Interface edits in an antibody Fv designed against the HigB toxin

HigB is the toxin of a bacterial toxin–antitoxin system, here taken from Pseudomonadota. The site addressed was a stretch of helices and loops with a neighbouring strand. All structures and effects on binding came from a structure prediction model, and are presumably fair estimates rather than measurements.

Target sequence: MEIESVRHKALRVYLRTGKPKGLNADVADRLRNMIAFIQAANDMSELKIPPNFGFHMLTGDRAGTAAMTVTRNWRLTFRFNKDKQIVDMDL

Starting Fv: VH: QVQLVQSGAEVKKPGSSVKVSCKASGGSFSDAIISWVRQAPGQGLEYLGYIALFSGNARYNQKFKGRVTITADKSTSTAYMELSSLRSEDTAVYYCARGRMEDGEYLPFDYWGQGTMVTVSS VL: DVVMTQSPLSLPVTLGQPASISCRSSQSLVNGQGNTYLYWFQQRPGQSPRRLIYKVSNRDSGVPDRFSGSGSGTDFTLKISRVEAEDVGVYYCMQSIQLPITFGQGTKLEIK

Modelled complex:
Amino acid sequence: MEIESVRHKALRVYLRTGKPKGLNADVADRLRNMIAFIQAANDMSELKIPPNFGFHMLTGDRAGTAAMTVTRNWRLTFRFNKDKQIVDMDL
Amino acid sequence: QVQLVQSGAEVKKPGSSVKVSCKASGGSFSDAIISWVRQAPGQGLEYLGYIALFSGNARYNQKFKGRVTITADKSTSTAYMELSSLRSEDTAVYYCARGRMEDGEYLPFDYWGQGTMVTVSS
Amino acid sequence: DVVMTQSPLSLPVTLGQPASISCRSSQSLVNGQGNTYLYWFQQRPGQSPRRLIYKVSNRDSGVPDRFSGSGSGTDFTLKISRVEAEDVGVYYCMQSIQLPITFGQGTKLEIK
């Protein structure tokens, strides 16, 4: 699945340049694996097959937003547009 | 009644390739996840990878990167595992196993094929 | 890789007596949603593996109620309340929280 937009500035720079400036080293390494997994997937349901990053849809005020666990203190969030592209990726 | 029937035993020389088939019957194939697991004689179970039929995407144990290819043919309800550059250490029984998505959760390996013995010897 | 360590590796048991198999993972099998991805399989002599228990404690259909699973985090147990002759075989724990999926070494249950 293609990533169309990234809200988090340091994450956007990391995805564009490979430079993890502004990200904790452990967070950056785990994000690299998670994002590679998301980009390789052809369907949202694949995000629930191993590796299990805790993919789920948020509820309430954030309904329509997906989440995955990076570390105990950090979550990756994003939404899907009508073209099945990933938008608003954030930490 | 769900069944997974595998192709017959094979004897191979080092450096060659083997392709094992796994034909599913008695259930929906198109929403299955077919995994491959091997067991060397007297040893435990080792995961090779899977193919998710609903997306056509395959994922592999990195230990076998470049040597394993997992594919499927929906028209014949058959999954395949091909292992290349065979070595004597690849001598094992190769199993296919089915998993499925249930209530948004992946449940692995609820049905297993009978196994296919692959012997690699010179 | 998540390393799954079983204990004991060999388990001789008298018919009708209980058996207990331990499985320890090198890291937590709990995802951010609180689900635990631990499974138990039985392999009878000459047969393919069979799933007994999914997600720690849920018995599969057709599995006798003398089998039970428990545990949390990194420490898990399979119990057989009264061993029967057909329980002979090798028992494996397995994790599916990350790739590669990994199994314990196996515990060979025998009737002594």

Binder residues are marked HC (heavy chain) or LC (light chain), and unmarked residues belong to HigB. Numbering is sequential along each chain rather than by an antibody scheme. In the starting design, which served as the first lead, the HC covered the target from F37 to P50, with several polar groups converging on E46. The LC lay over P50, P51 and N52. Each mutant was made from the current lead and compared with it.

The first mutant was HC Y50W + HC R59T + LC Y37F. HC Y50 had rested against I49 and hydrogen-bonded to the P50 backbone, HC R59 had touched F37 and formed a salt bridge with E46, and LC Y37 had hydrogen-bonded to N52. Predicted binding was reduced, and the Fv could not be placed reliably. Each edit removed a polar group used at the interface, so any could have contributed.

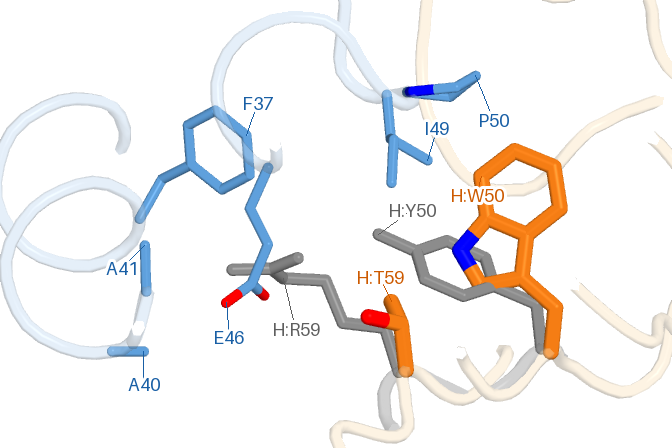
HC Y50W and HC R59T overlaid on the lead's pose near F37, E46, I49 and P50, with old side chains gray, new ones orange and target residues blue. Here and below, any dashes link polar atoms that lie close in one sampled model; the text counts only contacts that most of the models share.

In HC A52M + HC N57Y + LC I97L, the alanine had grazed I49, the asparagine had hydrogen-bonded to E46 and the A40 backbone, and the isoleucine had shared a backbone hydrogen bond with N52. This mutant was a much poorer predicted binder, with no dependable binding geometry. The bulkier HC side chains may have crowded a closely fitted loop.

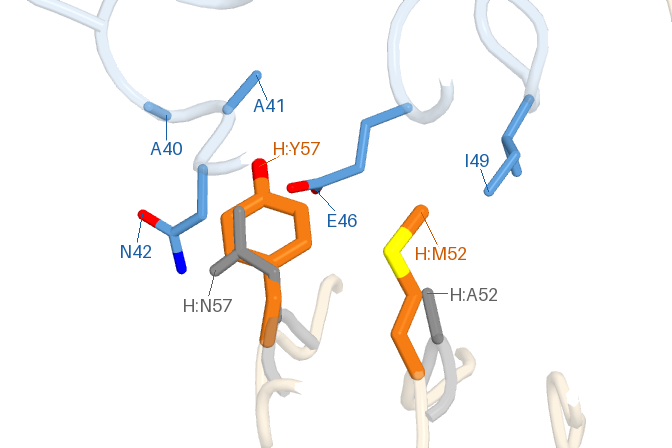
HC N57Y and HC A52M overlaid on the lead's pose near A40, E46 and I49.

HC M101I + LC I97L replaced a methionine lying against K48 and the isoleucine whose backbone paired with N52. Predicted binding was greatly improved, and the mutant became the current lead. HC I101 contacted S45 as well as K48, while LC L97 kept the backbone bond and also nestled against N52. Both side chains stayed hydrophobic, so a better fit in shape was the likely gain, although their contributions could not be separated.

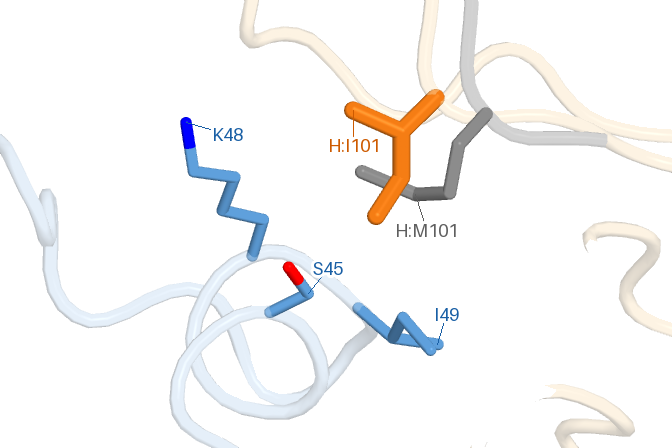
HC M101I beside S45, K48 and I49.

LC S96N + LC L97I changed a serine at the fringe of P50 and N52 and returned the leucine against N52 to isoleucine. The pair was expected to hurt severely. No trustworthy complex emerged, so contacts could not show whether the larger amide or the restored branching near the backbone was responsible.

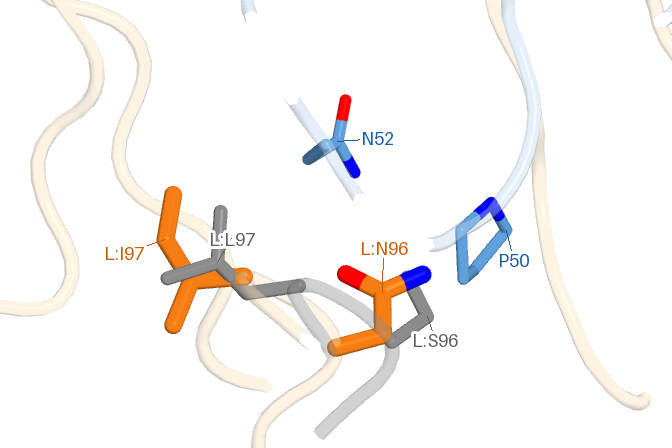
LC L97I and LC S96N beside P50 and N52.

HC Y50F + HC S55N + LC L97Y altered the tyrosine bonded to the P50 backbone, a serine hydrogen-bonded to E46, and the leucine against N52. Predicted binding was sharply reduced, and the placement of the Fv became uncertain. With separate parts of the interface disturbed together, no single cause could be assigned.

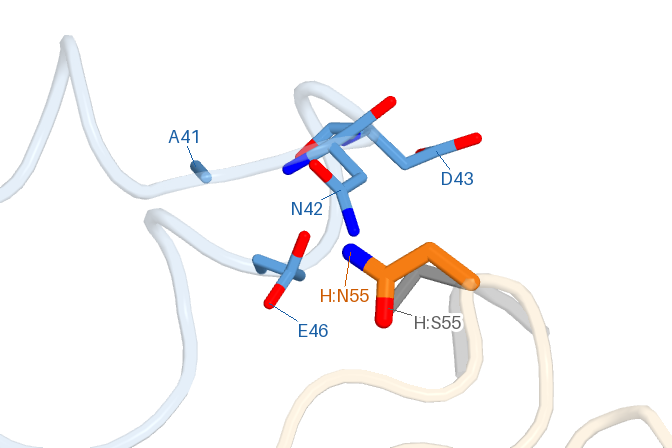
HC S55N overlaid on the lead's pose near N42, D43 and E46.

LC L97T changed only the leucine that met N52 through both packing and a backbone bond. The mutant was a poorer predicted binder. Threonine merely brushed P50 and P51, and LC N31 and LC Y37 also lost their hold on N52. A small, polar, β-branched residue probably seated the LC less well around that asparagine.

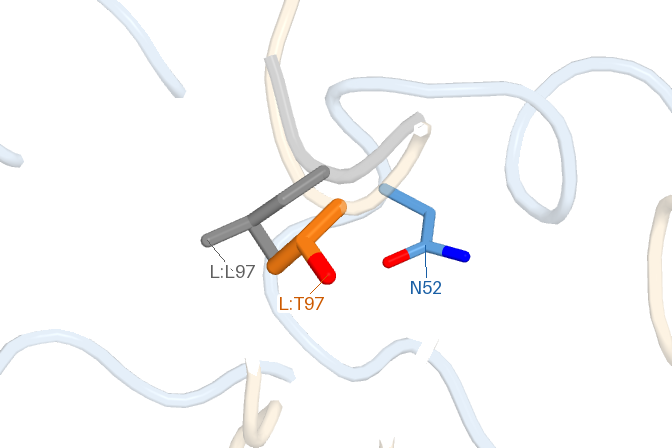
LC L97T beside N52.

HC D31E lengthened an acidic residue that had no persistent contact with HigB. Predicted binding was essentially unchanged, and the edit was not kept. Glutamate did not engage the target either, which probably explained the indifference.

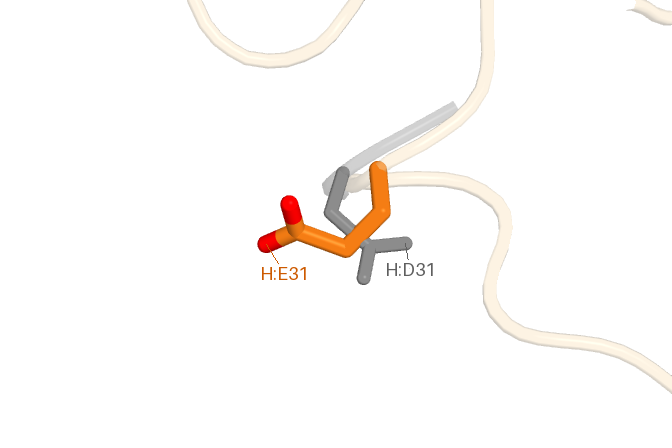
HC D31E, with no target residue near enough to be drawn.

LC Y37N replaced the tyrosine that leaned on N52 and hydrogen-bonded to it. The edit was expected neither to help nor to hurt, and the current lead stood. Asparagine scarcely reached N52, and LC L99 lost its packing against P50 and P51. These contacts were apparently dispensable while the rest of the interface held.

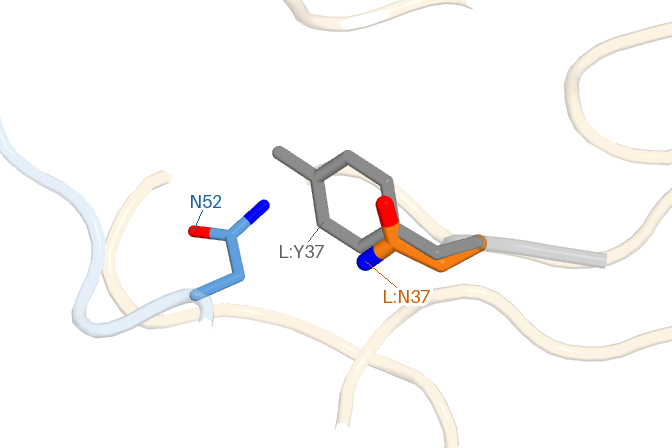
LC Y37N beside N52.

HC I33M + LC G32N involved an isoleucine set against I49 and a glycine just within reach of T69. The result was a much poorer predicted binder. HC M33 still met I49, and LC N32 gained packing and a hydrogen bond with T69, but LC N31 lost its bond to N52 and LC Y37 no longer leaned on it. The new bond may have come at the cost of overall fit, though either edit could have been responsible.

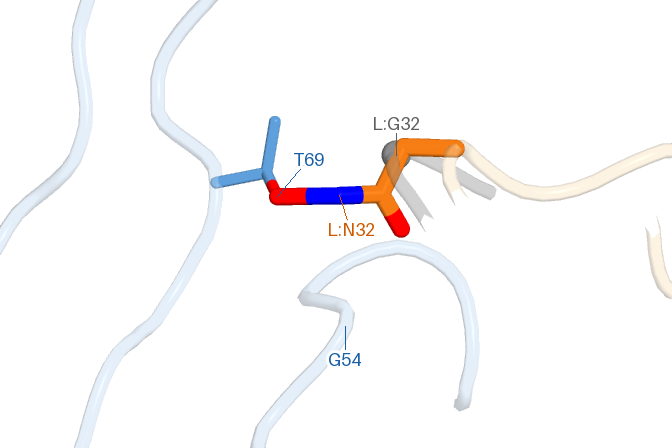
LC G32N beside G54 and T69.

HC Y50I + LC N31H replaced the tyrosine at I49 and P50 and an asparagine hydrogen-bonded to N52. Predicted binding was greatly reduced, with no reliable arrangement of the complex. Disturbing hydrogen bonds on both chains while removing the tyrosine ring was a plausible cause.

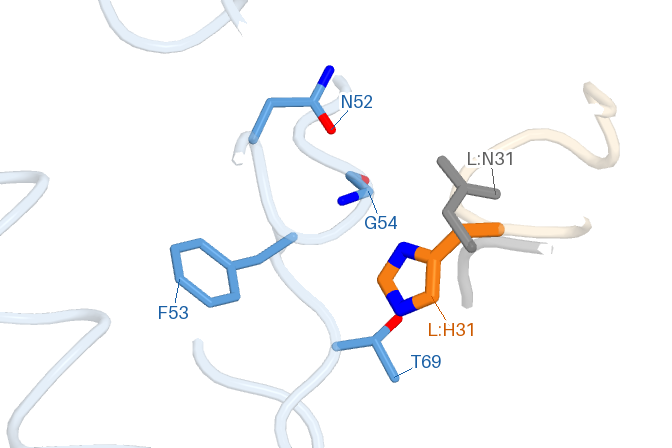
LC N31H among N52, F53, G54 and T69.

HC Y50F removed only the hydroxyl from the tyrosine that touched I49 and bonded to the P50 backbone. This was expected to hurt badly. The Fv could no longer be positioned with confidence, suggesting that the hydroxyl helped anchor this lead. The edit might also have sufficed to undermine the earlier triple mutant containing it.

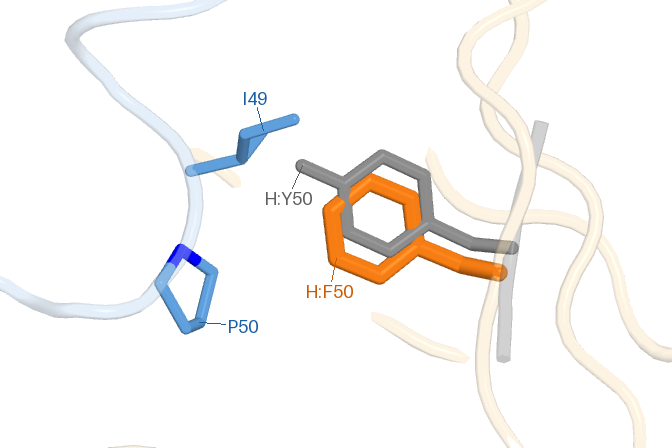
HC Y50F beside I49 and P50.

HC I33V + LC S96N shortened the isoleucine against I49 and enlarged the serine bordering P50 and N52. The mutant was a poorer predicted binder. HC V33 retained contact with I49 and LC N96 now pressed against P50, so the contacts did not explain the decline.

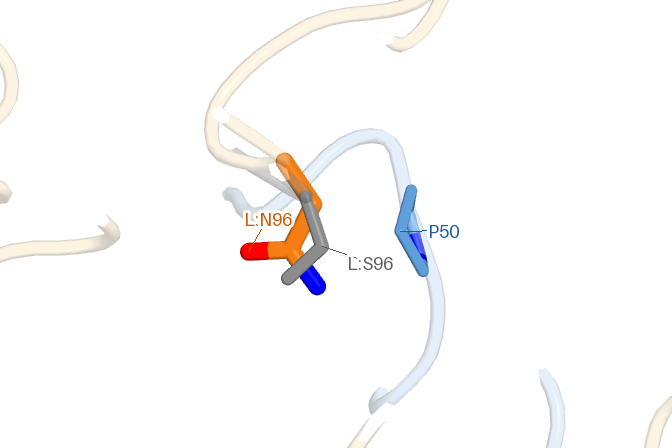
LC S96N beside P50.

LC Y37V + LC L97F + LC Q98T exchanged the tyrosine and leucine that held N52, along with a glutamine that skimmed P50. Predicted binding stayed about level, and the edits were not carried forward. LC V37 and LC T98 made no lasting contact, LC F97 only grazed P51 and N52, and LC N31 lost its bond to N52. The N52 hydrogen bonds therefore seemed inessential, and their loss alone was unlikely to explain the LC L97T result.

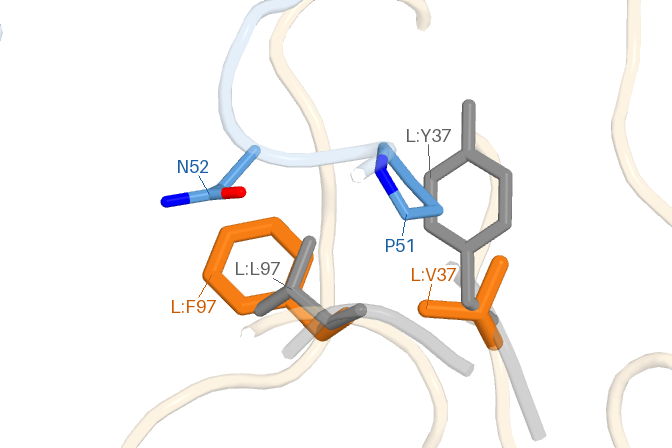
LC L97F and LC Y37V beside P51 and N52.

HC Y50W put a larger aromatic group in place of the tyrosine contacting I49 and the P50 backbone. Predicted binding was strongly reduced, and no convincing complex was obtained. Together with the phenylalanine result, this suggested that aromatic character was not enough, and that tyrosine's size and polar tip suited the position.

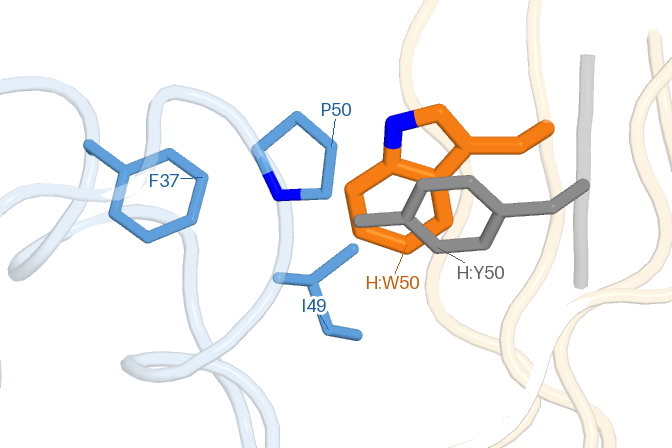
HC Y50W beside F37, I49 and P50.

HC A32L + HC L53T + LC G32F changed two HC residues without stable target contacts and the glycine at the edge of T69. The mutant was a better predicted binder and became the current lead. The new HC residues remained out of contact, whereas LC F32 lay across T69, T71 and R72. LC N31 switched its hydrogen bond from N52 to the P51 backbone, and LC Y37 gained contact with P51. HC Y106 no longer rested on P50, and HC Y50 lost its bond there, so that bond was not required in every setting. The added aromatic packing was the likeliest benefit, but no mutant isolated it.

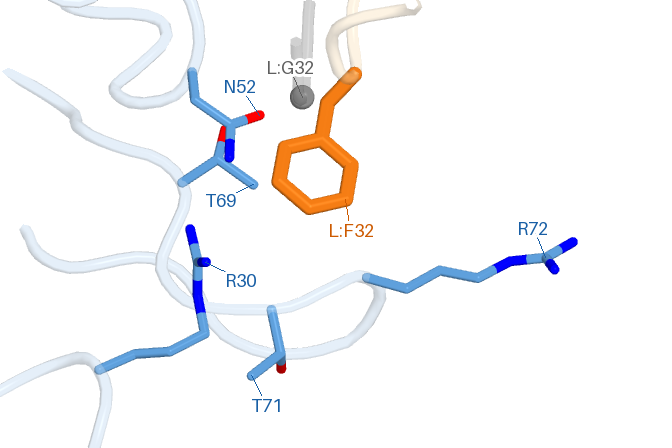
LC G32F beside N52, T69, T71 and R72.

HC N57Y replaced the asparagine that hydrogen-bonded to the A40 backbone and to E46. The edit was expected to hurt greatly, and it left the binding geometry unresolved. A compact amide can bridge closely spaced polar groups, which the long tyrosine side chain probably could not do. This agreed with the earlier mutant that included the same edit.

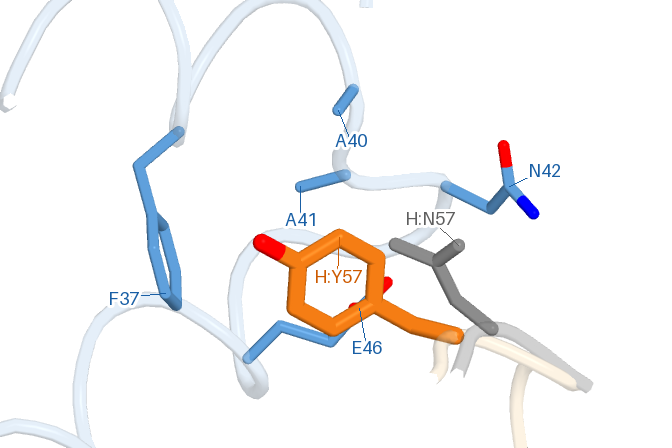
HC N57Y overlaid on the lead's pose near A40, N42 and E46.

HC R59W replaced an arginine that, in the current lead, lay against F37 and hydrogen-bonded to its backbone, without its original salt bridge to E46. Predicted binding was improved, and the edit was kept. Tryptophan gave up the hydrogen bond but stayed against F37. Its broad ring system probably suited this hydrophobic neighbour better than a flexible, charged side chain did.

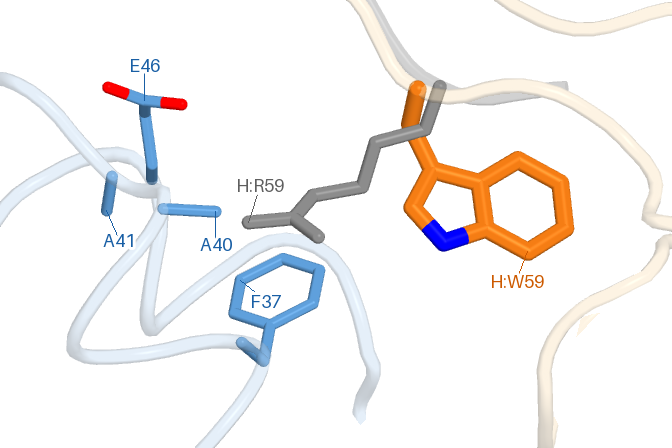
HC R59W beside F37, A40, A41 and E46.

This last mutant was the best design overall, carrying HC A32L + HC L53T + HC R59W + HC M101I + LC G32F + LC I97L. It was a far better predicted binder than the starting Fv, and its interface was modelled with confidence.

Final Fv: VH: QVQLVQSGAEVKKPGSSVKVSCKASGGSFSDLIISWVRQAPGQGLEYLGYIATFSGNAWYNQKFKGRVTITADKSTSTAYMELSSLRSEDTAVYYCARGRIEDGEYLPFDYWGQGTMVTVSS VL: DVVMTQSPLSLPVTLGQPASISCRSSQSLVNFQGNTYLYWFQQRPGQSPRRLIYKVSNRDSGVPDRFSGSGSGTDFTLKISRVEAEDVGVYYCMQSLQLPITFGQGTKLEIK

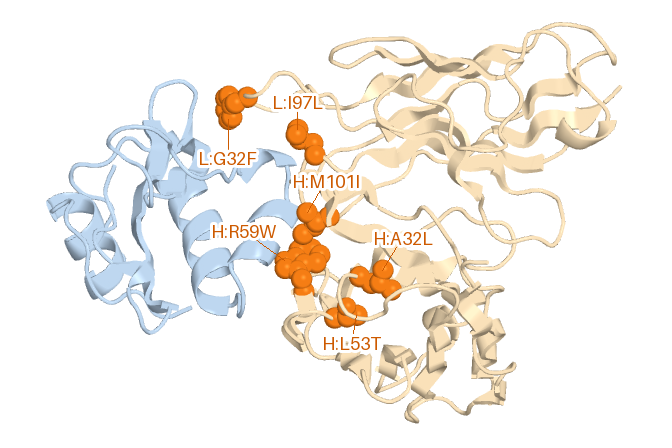
The final complex, with HigB pale blue, the Fv pale orange and side chains that differ from the start shown as orange spheres.

Taken together, the predictions favored a compact polar centre flanked by hydrophobic packing. Small hydrogen-bonding residues, HC S55 and especially HC N57, suited A40, N42 and E46, with HC F54 covering D43, S45 and E46. I49 was enclosed by HC I33, HC Y106 and HC Y50, where tyrosine was preferred to every replacement tried. Predicted gains came with nonpolar side chains around this core: tryptophan at HC 59 against F37, isoleucine at HC 101 against S45 and K48, leucine at LC 97 against N52, and phenylalanine at LC 32 against T69 and R72. Of these, only the tryptophan was introduced alone.

The predictions disfavored replacing HC Y50, a bulky ring at HC 57 and threonine at LC 97. Mutants with LC S96N or a replacement of HC I33 also fared poorly, though always in combination with another edit. HC 31 and LC 37 tolerated the substitutions tried, and on the LC side a close fit appeared to matter more than any particular hydrogen bond.